# Fitting an antibody to an archaeal TfoX domain

The surface this antibody Fv covers spans two helical stretches and their adjoining loops, mixing charged side chains with hydrophobic patches. It belongs to a TfoX N-terminal domain-containing protein from Archaea. All structures and binding outcomes here are computed, not measured.

Target sequence: MKWYNEELTSKLRESLEKEIIGWYKVTSKKMLGCPCYLANGKMFAGLITKAVVITKLTEFEIIEIKKLHETKPFNVGGKTLKKWGCLPLDPIDLKSILPLIVKSYERALNKK

Starting antibody: VH: EVQLQQSGAELVRPGALVKLSCKASGFTFTEYSMHWVKQRPEQGLELIGWIDPDFGNTIYDPKFQDKASITADTSSNTAYLQLSSLTSEDTAVYYCARPTVTALDYWGQGTTLTVSS VL: DIKMTQSPSSMSASLGESVTITCKASRDLYNYLSWYQQKPWKSPKTLIYYSSRLYDGVPSRFSGSGSGQDYSLTISSLESDDTATYYCLQSSRSLLTFGSGTKLELK

The two are predicted to dock like this:
């Protein structure tokens, strides 16, 4: 699996799950070996090696987030997913991005 | 260049309904939410709610759940705040505001609503 | 719901002094806290975002600090133009919450 290394990311995953797994209608599954988190069946966050991926943001929100946090492009098969925020971070810093995860979660939870 | 132009002042009677508008320019309207904020005379600022046109949802502060209806028309880049069953407590200035990630950075000029018997 | 306690509700100060306004939140905001200046008959103007970052065009005598639940706005070297009401705003949740405001008057 090229996208996710559990040994390198386990502490980040544990920190993330401690915050989000108990949220209303949250489930988890693996997609292409990556942990993915869904609200009401719709993905709002996930993990790749040493980074959190946030999936329900706008392009302009991603631009603004670059001013506050380290980010990198999220590429799949040579294409950048412009509405997905990819935030490399140490587990101790997870709470600094929690409001972004909350925003993505609420959008996924309430999406019709 | 970001601008939020709000509709003009309103004088209405109790029990009436009013629809306030906020026309956006200088940014991609569907890429940001639009917030509505109430300020009664000599009072603080309070959130009414917001609309997120990209994801198709609205969120209301519970105090305004049965008072306010927020909509948007993407063809005219305009958000609307409808207030129903008006009382003197609805006399206020109403602002629209566009958020960044951490703040409400762009505000309309405000619309004064006066509910007078 | 996040409760915001802003203090003081009003204050007077002299030109050239420094003043500090505080906001306390009922829960951690993770630095998602902003400060606004509002003059009579005007819409609010952003001063500080993300706890301590200065918004473009705002004089550097405005500064923000704090983390967790406790945040402060400091205005150094007060000028007559600083007479206004100041508000904090938490944006760490979908429902945004303003502080109650601080009226600042120059003696």

HC and LC mark heavy- and light-chain residues, numbered sequentially along each chain; residues without a prefix are the target's. Each variant is built on the template, the best design so far.

## LC Y32R

LC Y32, in CDR-L1, hydrogen-bonds to H69 and lies against P99 and L100. Judged against the starting template, the arginine variant's predicted hold is far looser. No reliable pose emerges, but a flexible cation is plausibly a poor substitute for a ring on this hydrophobic patch.

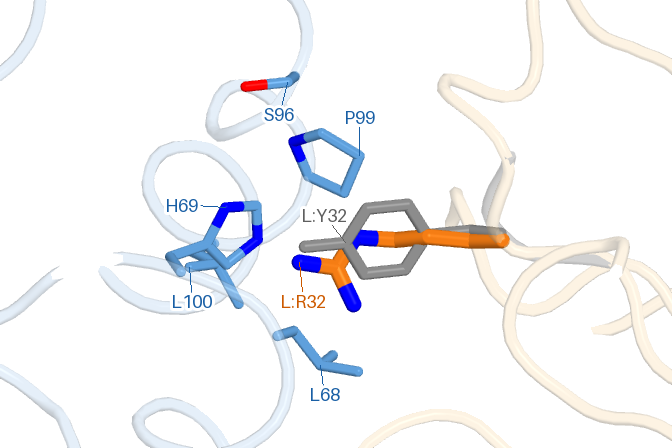
LC Y32R overlaid on the template's pose near H69, P99 and L100, with the old side chain gray, the new orange and the target blue. In every panel, a dashed line is a polar contact in that particular model; some don't hold up in repeat predictions, and the text doesn't count them.

## HC F55Y and HC N57V

In CDR-H2, HC F55 rests against K56 and R107, while HC N57 grazes N110. Per the model, the pair probably boosts affinity, and both mutations enter the template.

The tyrosine keeps the ring's contacts and adds L57, including a hydrogen bond to its backbone. The valine meets R107, N110 and K111. Either the new hydroxyl or the added nonpolar contact could be responsible.

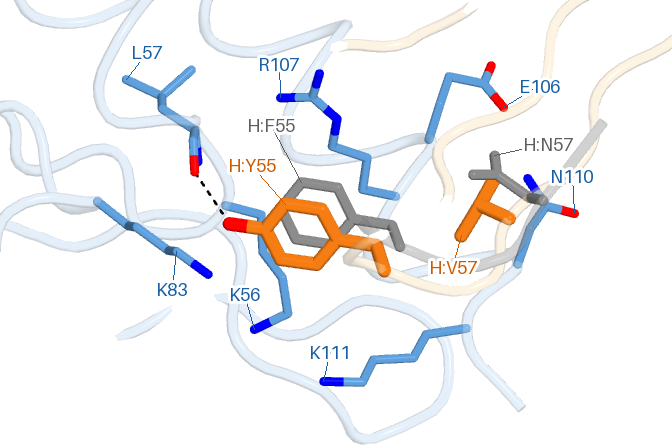
HC F55Y and HC N57V with K56, L57, R107, N110 and K111.

## LC R53W and LC S94R

LC R53, in CDR-L2, hydrogen-bonds to the K67 backbone, and LC S94, in CDR-L3, to E106. Predicted affinity shows a steep decline from the template.

The tryptophan lies against K67 and L68 without the backbone bond, and the arginine forms a salt bridge with E106. These attractive-looking contacts may not repay the loss of the original hydrogen bonds.

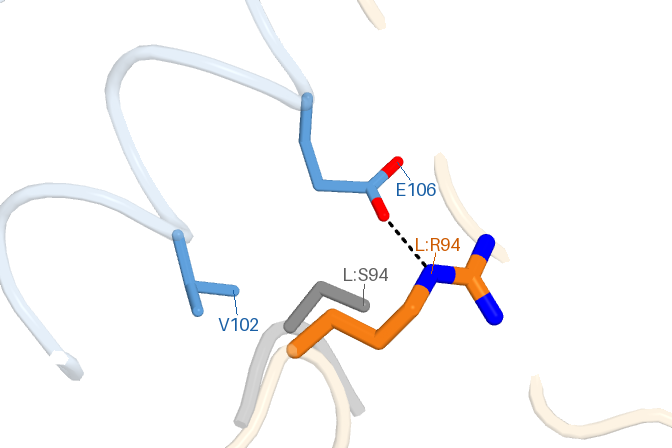
LC S94R with V102 and E106.

## LC Y32S

Serine keeps a hydroxyl but drops the ring that spans H69, P99 and L100. This variant's modelled grip is much weaker than the template's, and it has no dependable pose. Serine is probably too short to reach the histidine or cover the patch.

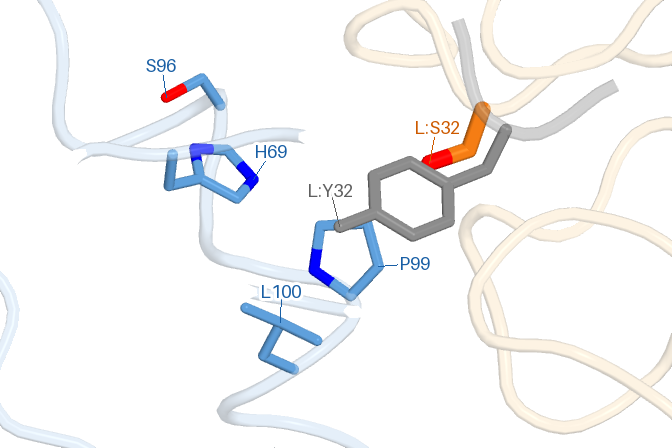
LC Y32S with H69, S96, P99 and L100.

## HC I59T, HC T100Y and LC Y32W

HC I59 touches N110, HC T100 in CDR-H3 touches E64, and LC Y32 still bonds to H69. The model suggests that the trio lowers affinity.

HC T59 loses steady contact, while HC Y100 adds a hydrogen bond to K67. LC W32 covers P99 and L100 and bonds to the S96 backbone instead of H69. A ring seems to preserve part of tyrosine's role, though the effects cannot be separated.

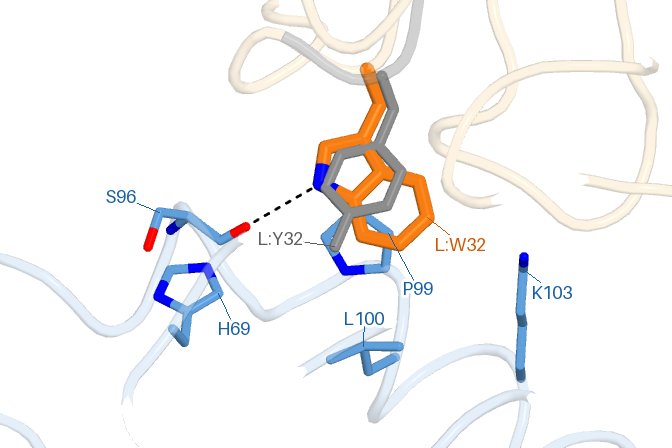
LC Y32W with H69, S96, P99 and L100.

## HC D54E, HC R98S and LC S92K

HC D54 forms a salt bridge with K83, HC R98 has no steady target contact, and LC S92 brushes P99. The affinity forecast falls far below the template's. With no trustworthy pose, the contacts cannot say which mutation is costly.

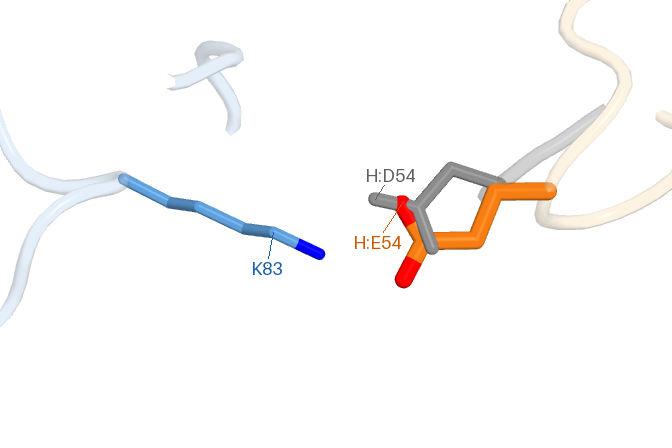
HC D54E overlaid on the template's pose beside K83.

## LC S92F

This mutation puts a ring in CDR-L3, where serine only skims P99. Against the template, the predicted hold is firmer, and LC F92 is carried forward.

The phenylalanine settles against L98 and P99, probably burying hydrophobic surface that serine leaves open. Elsewhere, HC E31 gains hydrogen bonds to the E59 and F60 backbone.

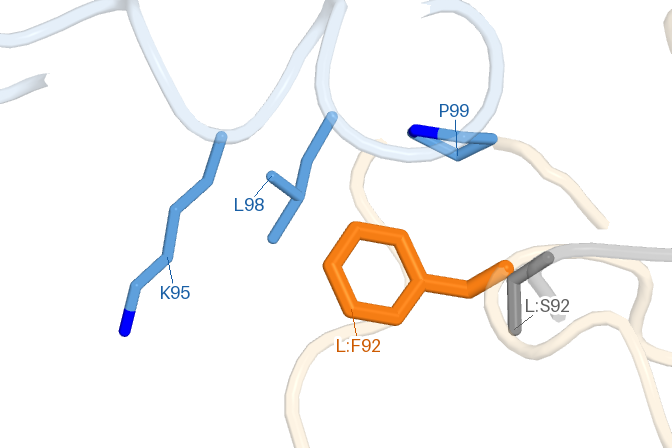
LC S92F with K95, L98 and P99.

## HC Y32F, HC D54A and LC Y55F

HC Y32, in CDR-H1, leans on F60. HC D54 now only grazes K83, and LC Y55 makes no steady contact. Together the mutations probably raise affinity, according to the model, and all three join the template.

HC F32 keeps the F60 contact, HC A54 brushes T58, and LC F55 stays clear of the target. Each sheds a polar group, but the contacts do not explain the gain.

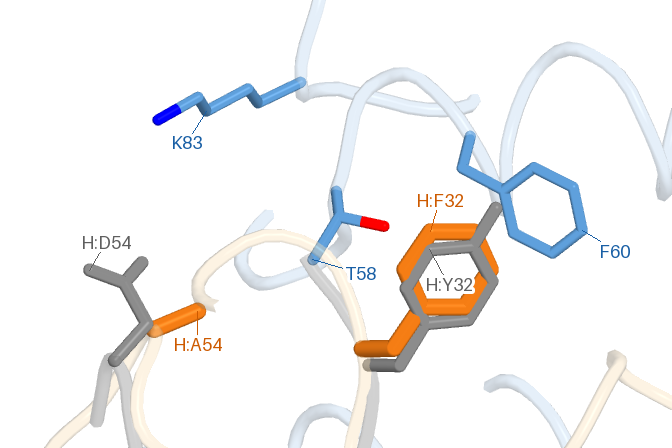
HC Y32F and HC D54A with T58, F60 and K83.

## HC D52N, HC V57I and LC S94G

HC D52 forms a salt bridge with R107, HC V57 touches R107 and N110, and LC S94 bonds to E106. Computed affinity declines from the template.

The neutral asparagine hardly meets R107, the isoleucine sits against E106 and N110, and the glycine loses contact. HC Y55 also lets go of K56 and L57. Losing polar links to the target's last helix is a plausible cause.

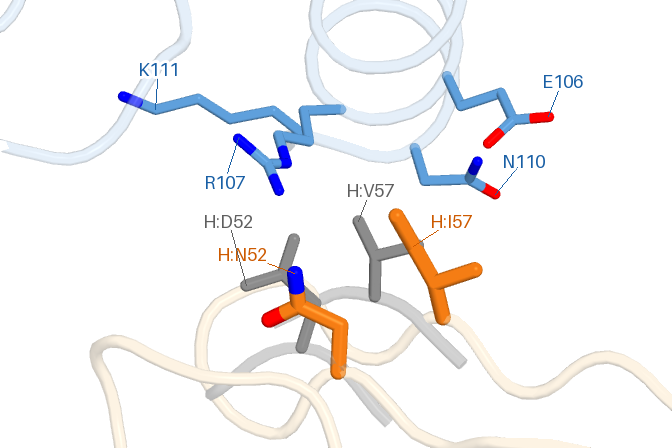
HC V57I and HC D52N with E106, R107 and N110.

## HC Y55R

HC Y55 lies against K56, L57 and R107 and bonds to the L57 backbone. With arginine there, the predicted hold is far looser than the template's.

The new side chain keeps only R107, putting like charges together, and the HC D52 salt bridge disappears. Repulsion probably compounds the loss of the ring.

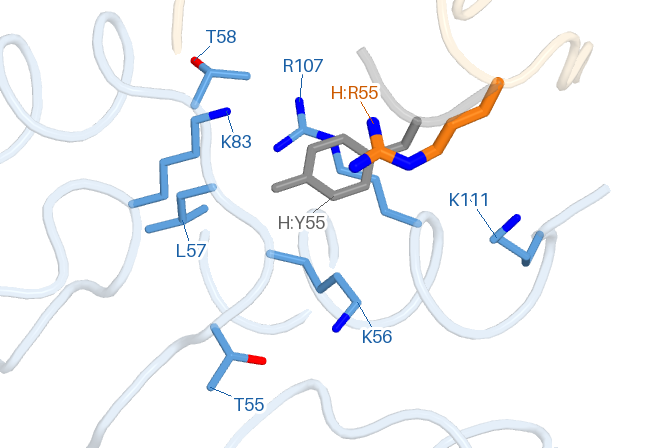
HC Y55R with K56, L57 and R107.

## HC E31D, LC R53G and LC F92G

HC E31 hydrogen-bonds with T58, E59 and F60, LC R53 bonds to the K67 backbone, and LC F92 covers K95, L98 and P99. The model expects these mutations to cut affinity sharply.

HC D31 only grazes T58, LC G53 loses contact, and LC G92 just skims P99. The shorter residues apparently fall short of their partners, with individual costs unknown.

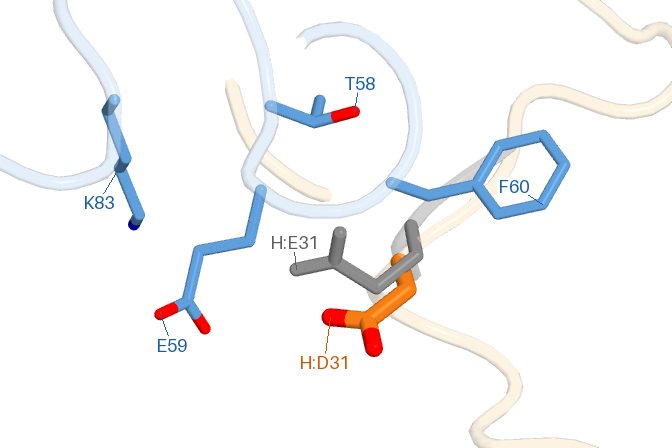
HC E31D with T58, E59 and F60.

## LC Y32I

In this template, LC Y32 bonds to H69 and the S96 backbone while resting on S96 and P99. Isoleucine brings a large drop in predicted affinity. It keeps only the P99 contact, suggesting that hydrophobicity alone cannot replace tyrosine's reach and hydrogen bonding.

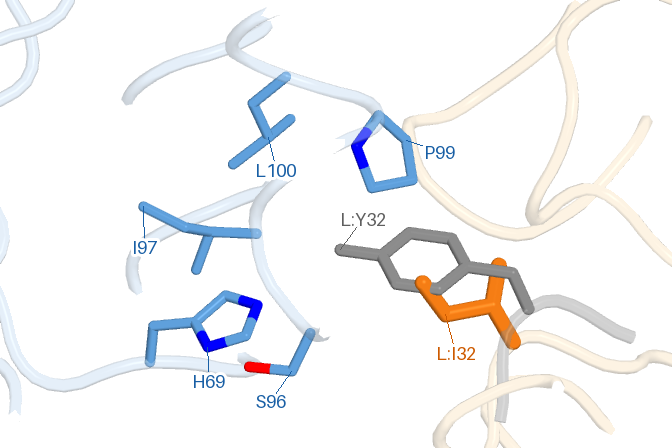
LC Y32I with H69, S96 and P99.

## LC F92V

Valine replaces the ring covering K95, L98 and P99. Next to the template, its modelled hold is much looser. Only P99 stays in contact, and LC Y32 slips off S96. As with serine and glycine, the side chain seems too small for the site.

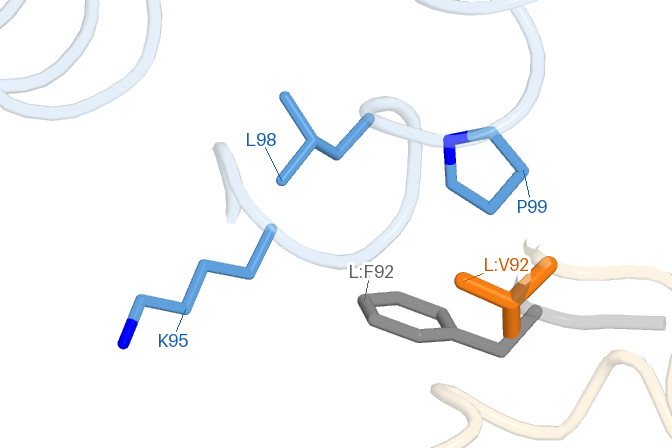
LC F92V with K95, L98 and P99.

## LC Y32T and LC Y49R

LC Y32 links H69, S96 and P99, while the framework residue LC Y49 lightly touches L68. By the model's estimate, the pair greatly lowers affinity.

The threonine retains only P99, the arginine finds no steady partner, and the pose shifts. The lost LC Y32 hydrogen bonds probably matter, although LC Y49R may contribute.

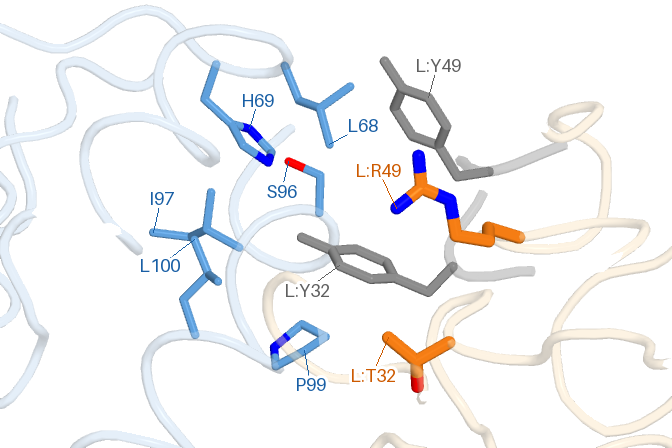
LC Y32T and LC Y49R with L68, H69, S96 and P99.

## HC F32I, HC D52G and LC Y32M

These mutations replace the ring against F60, the acid paired with R107 and the tyrosine bonded to H69. Computed affinity lands well below the template's by a large margin. No pose is convincing, perhaps because several separate anchors go at once.

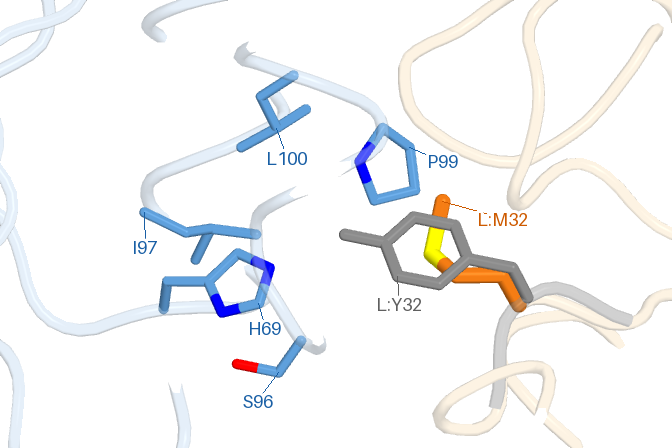
LC Y32M overlaid on the template's pose near H69, S96 and P99.

## LC Y32D

Aspartate offers a short acid in place of the tyrosine touching H69, S96 and P99. Its predicted grip is far weaker than the template's, and the pose is unresolved. A charge beside the hydrophobic P99 and L100 would likely be costly to bury.

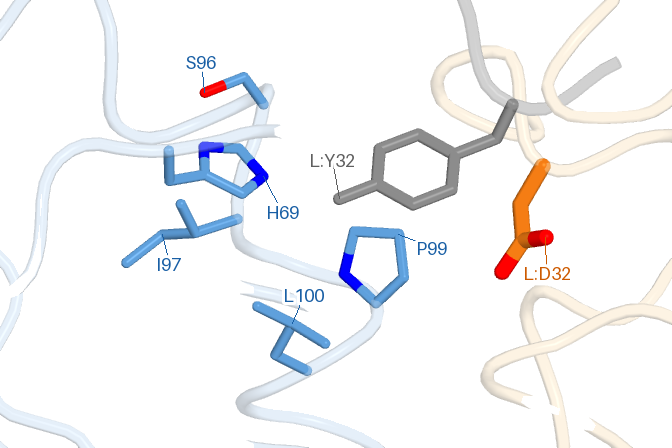
LC Y32D with H69, S96, P99 and L100.

## HC T100I and LC Y32L

HC T100 now rests against F60, and LC Y32 holds its bonds to H69 and S96. Per the model, affinity probably falls steeply, with no reliable pose to inspect. Leucine cannot supply those side-chain bonds, which fits the isoleucine result, but the share due to HC T100I is unknown.

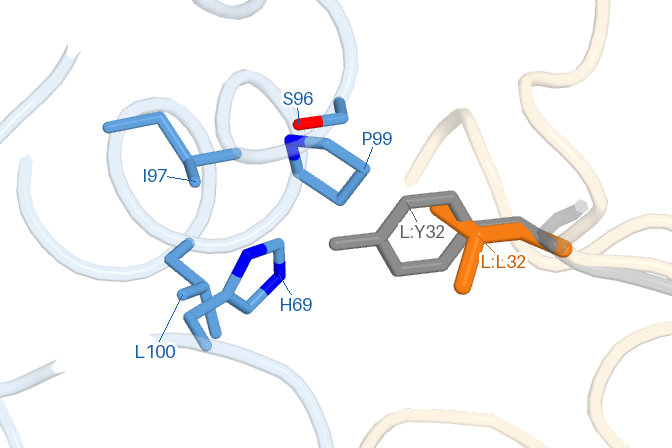
LC Y32L with H69, S96 and P99.

## The resulting design

The best design carries HC Y32F, HC D54A, HC F55Y, HC N57V, LC Y55F and LC S92F. It is predicted to bind far better than the start, with a confidently modelled interface.

Final antibody: VH: EVQLQQSGAELVRPGALVKLSCKASGFTFTEFSMHWVKQRPEQGLELIGWIDPAYGVTIYDPKFQDKASITADTSSNTAYLQLSSLTSEDTAVYYCARPTVTALDYWGQGTTLTVSS VL: DIKMTQSPSSMSASLGESVTITCKASRDLYNYLSWYQQKPWKSPKTLIYYSSRLFDGVPSRFSGSGSGQDYSLTISSLESDDTATYYCLQSFRSLLTFGSGTKLELK

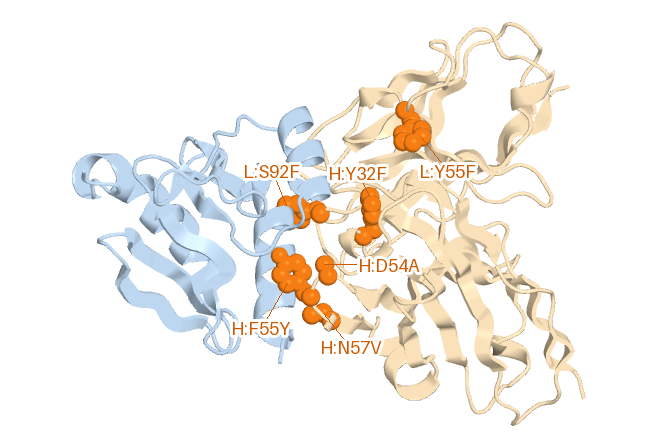
The whole final complex, with the target pale blue, the antibody pale orange and the mutated side chains as orange spheres.

## What this target wants

The predictions favor aromatic side chains on the hydrophobic patch around P99. At LC 32 they favor tyrosine, which combines a ring with hydrogen bonds to H69 and S96; every variant replacing it fares worse. At LC 92, phenylalanine reaches across K95, L98 and P99 and outperforms both serine and valine.

On the heavy chain, they favor tyrosine at HC 55 against K56, L57 and R107, with valine at HC 57 and an acid at HC 52 to pair with R107. HC F32 and HC V101 supply nonpolar contact around F60, E61 and E64. The hydrogen bonds from HC E31, LC R53 and LC S94 look worth keeping, though these residues are only changed alongside others.

The predictions argue against a positive charge at HC 55, small side chains at LC 92, and charged, small or aliphatic replacements at LC 32.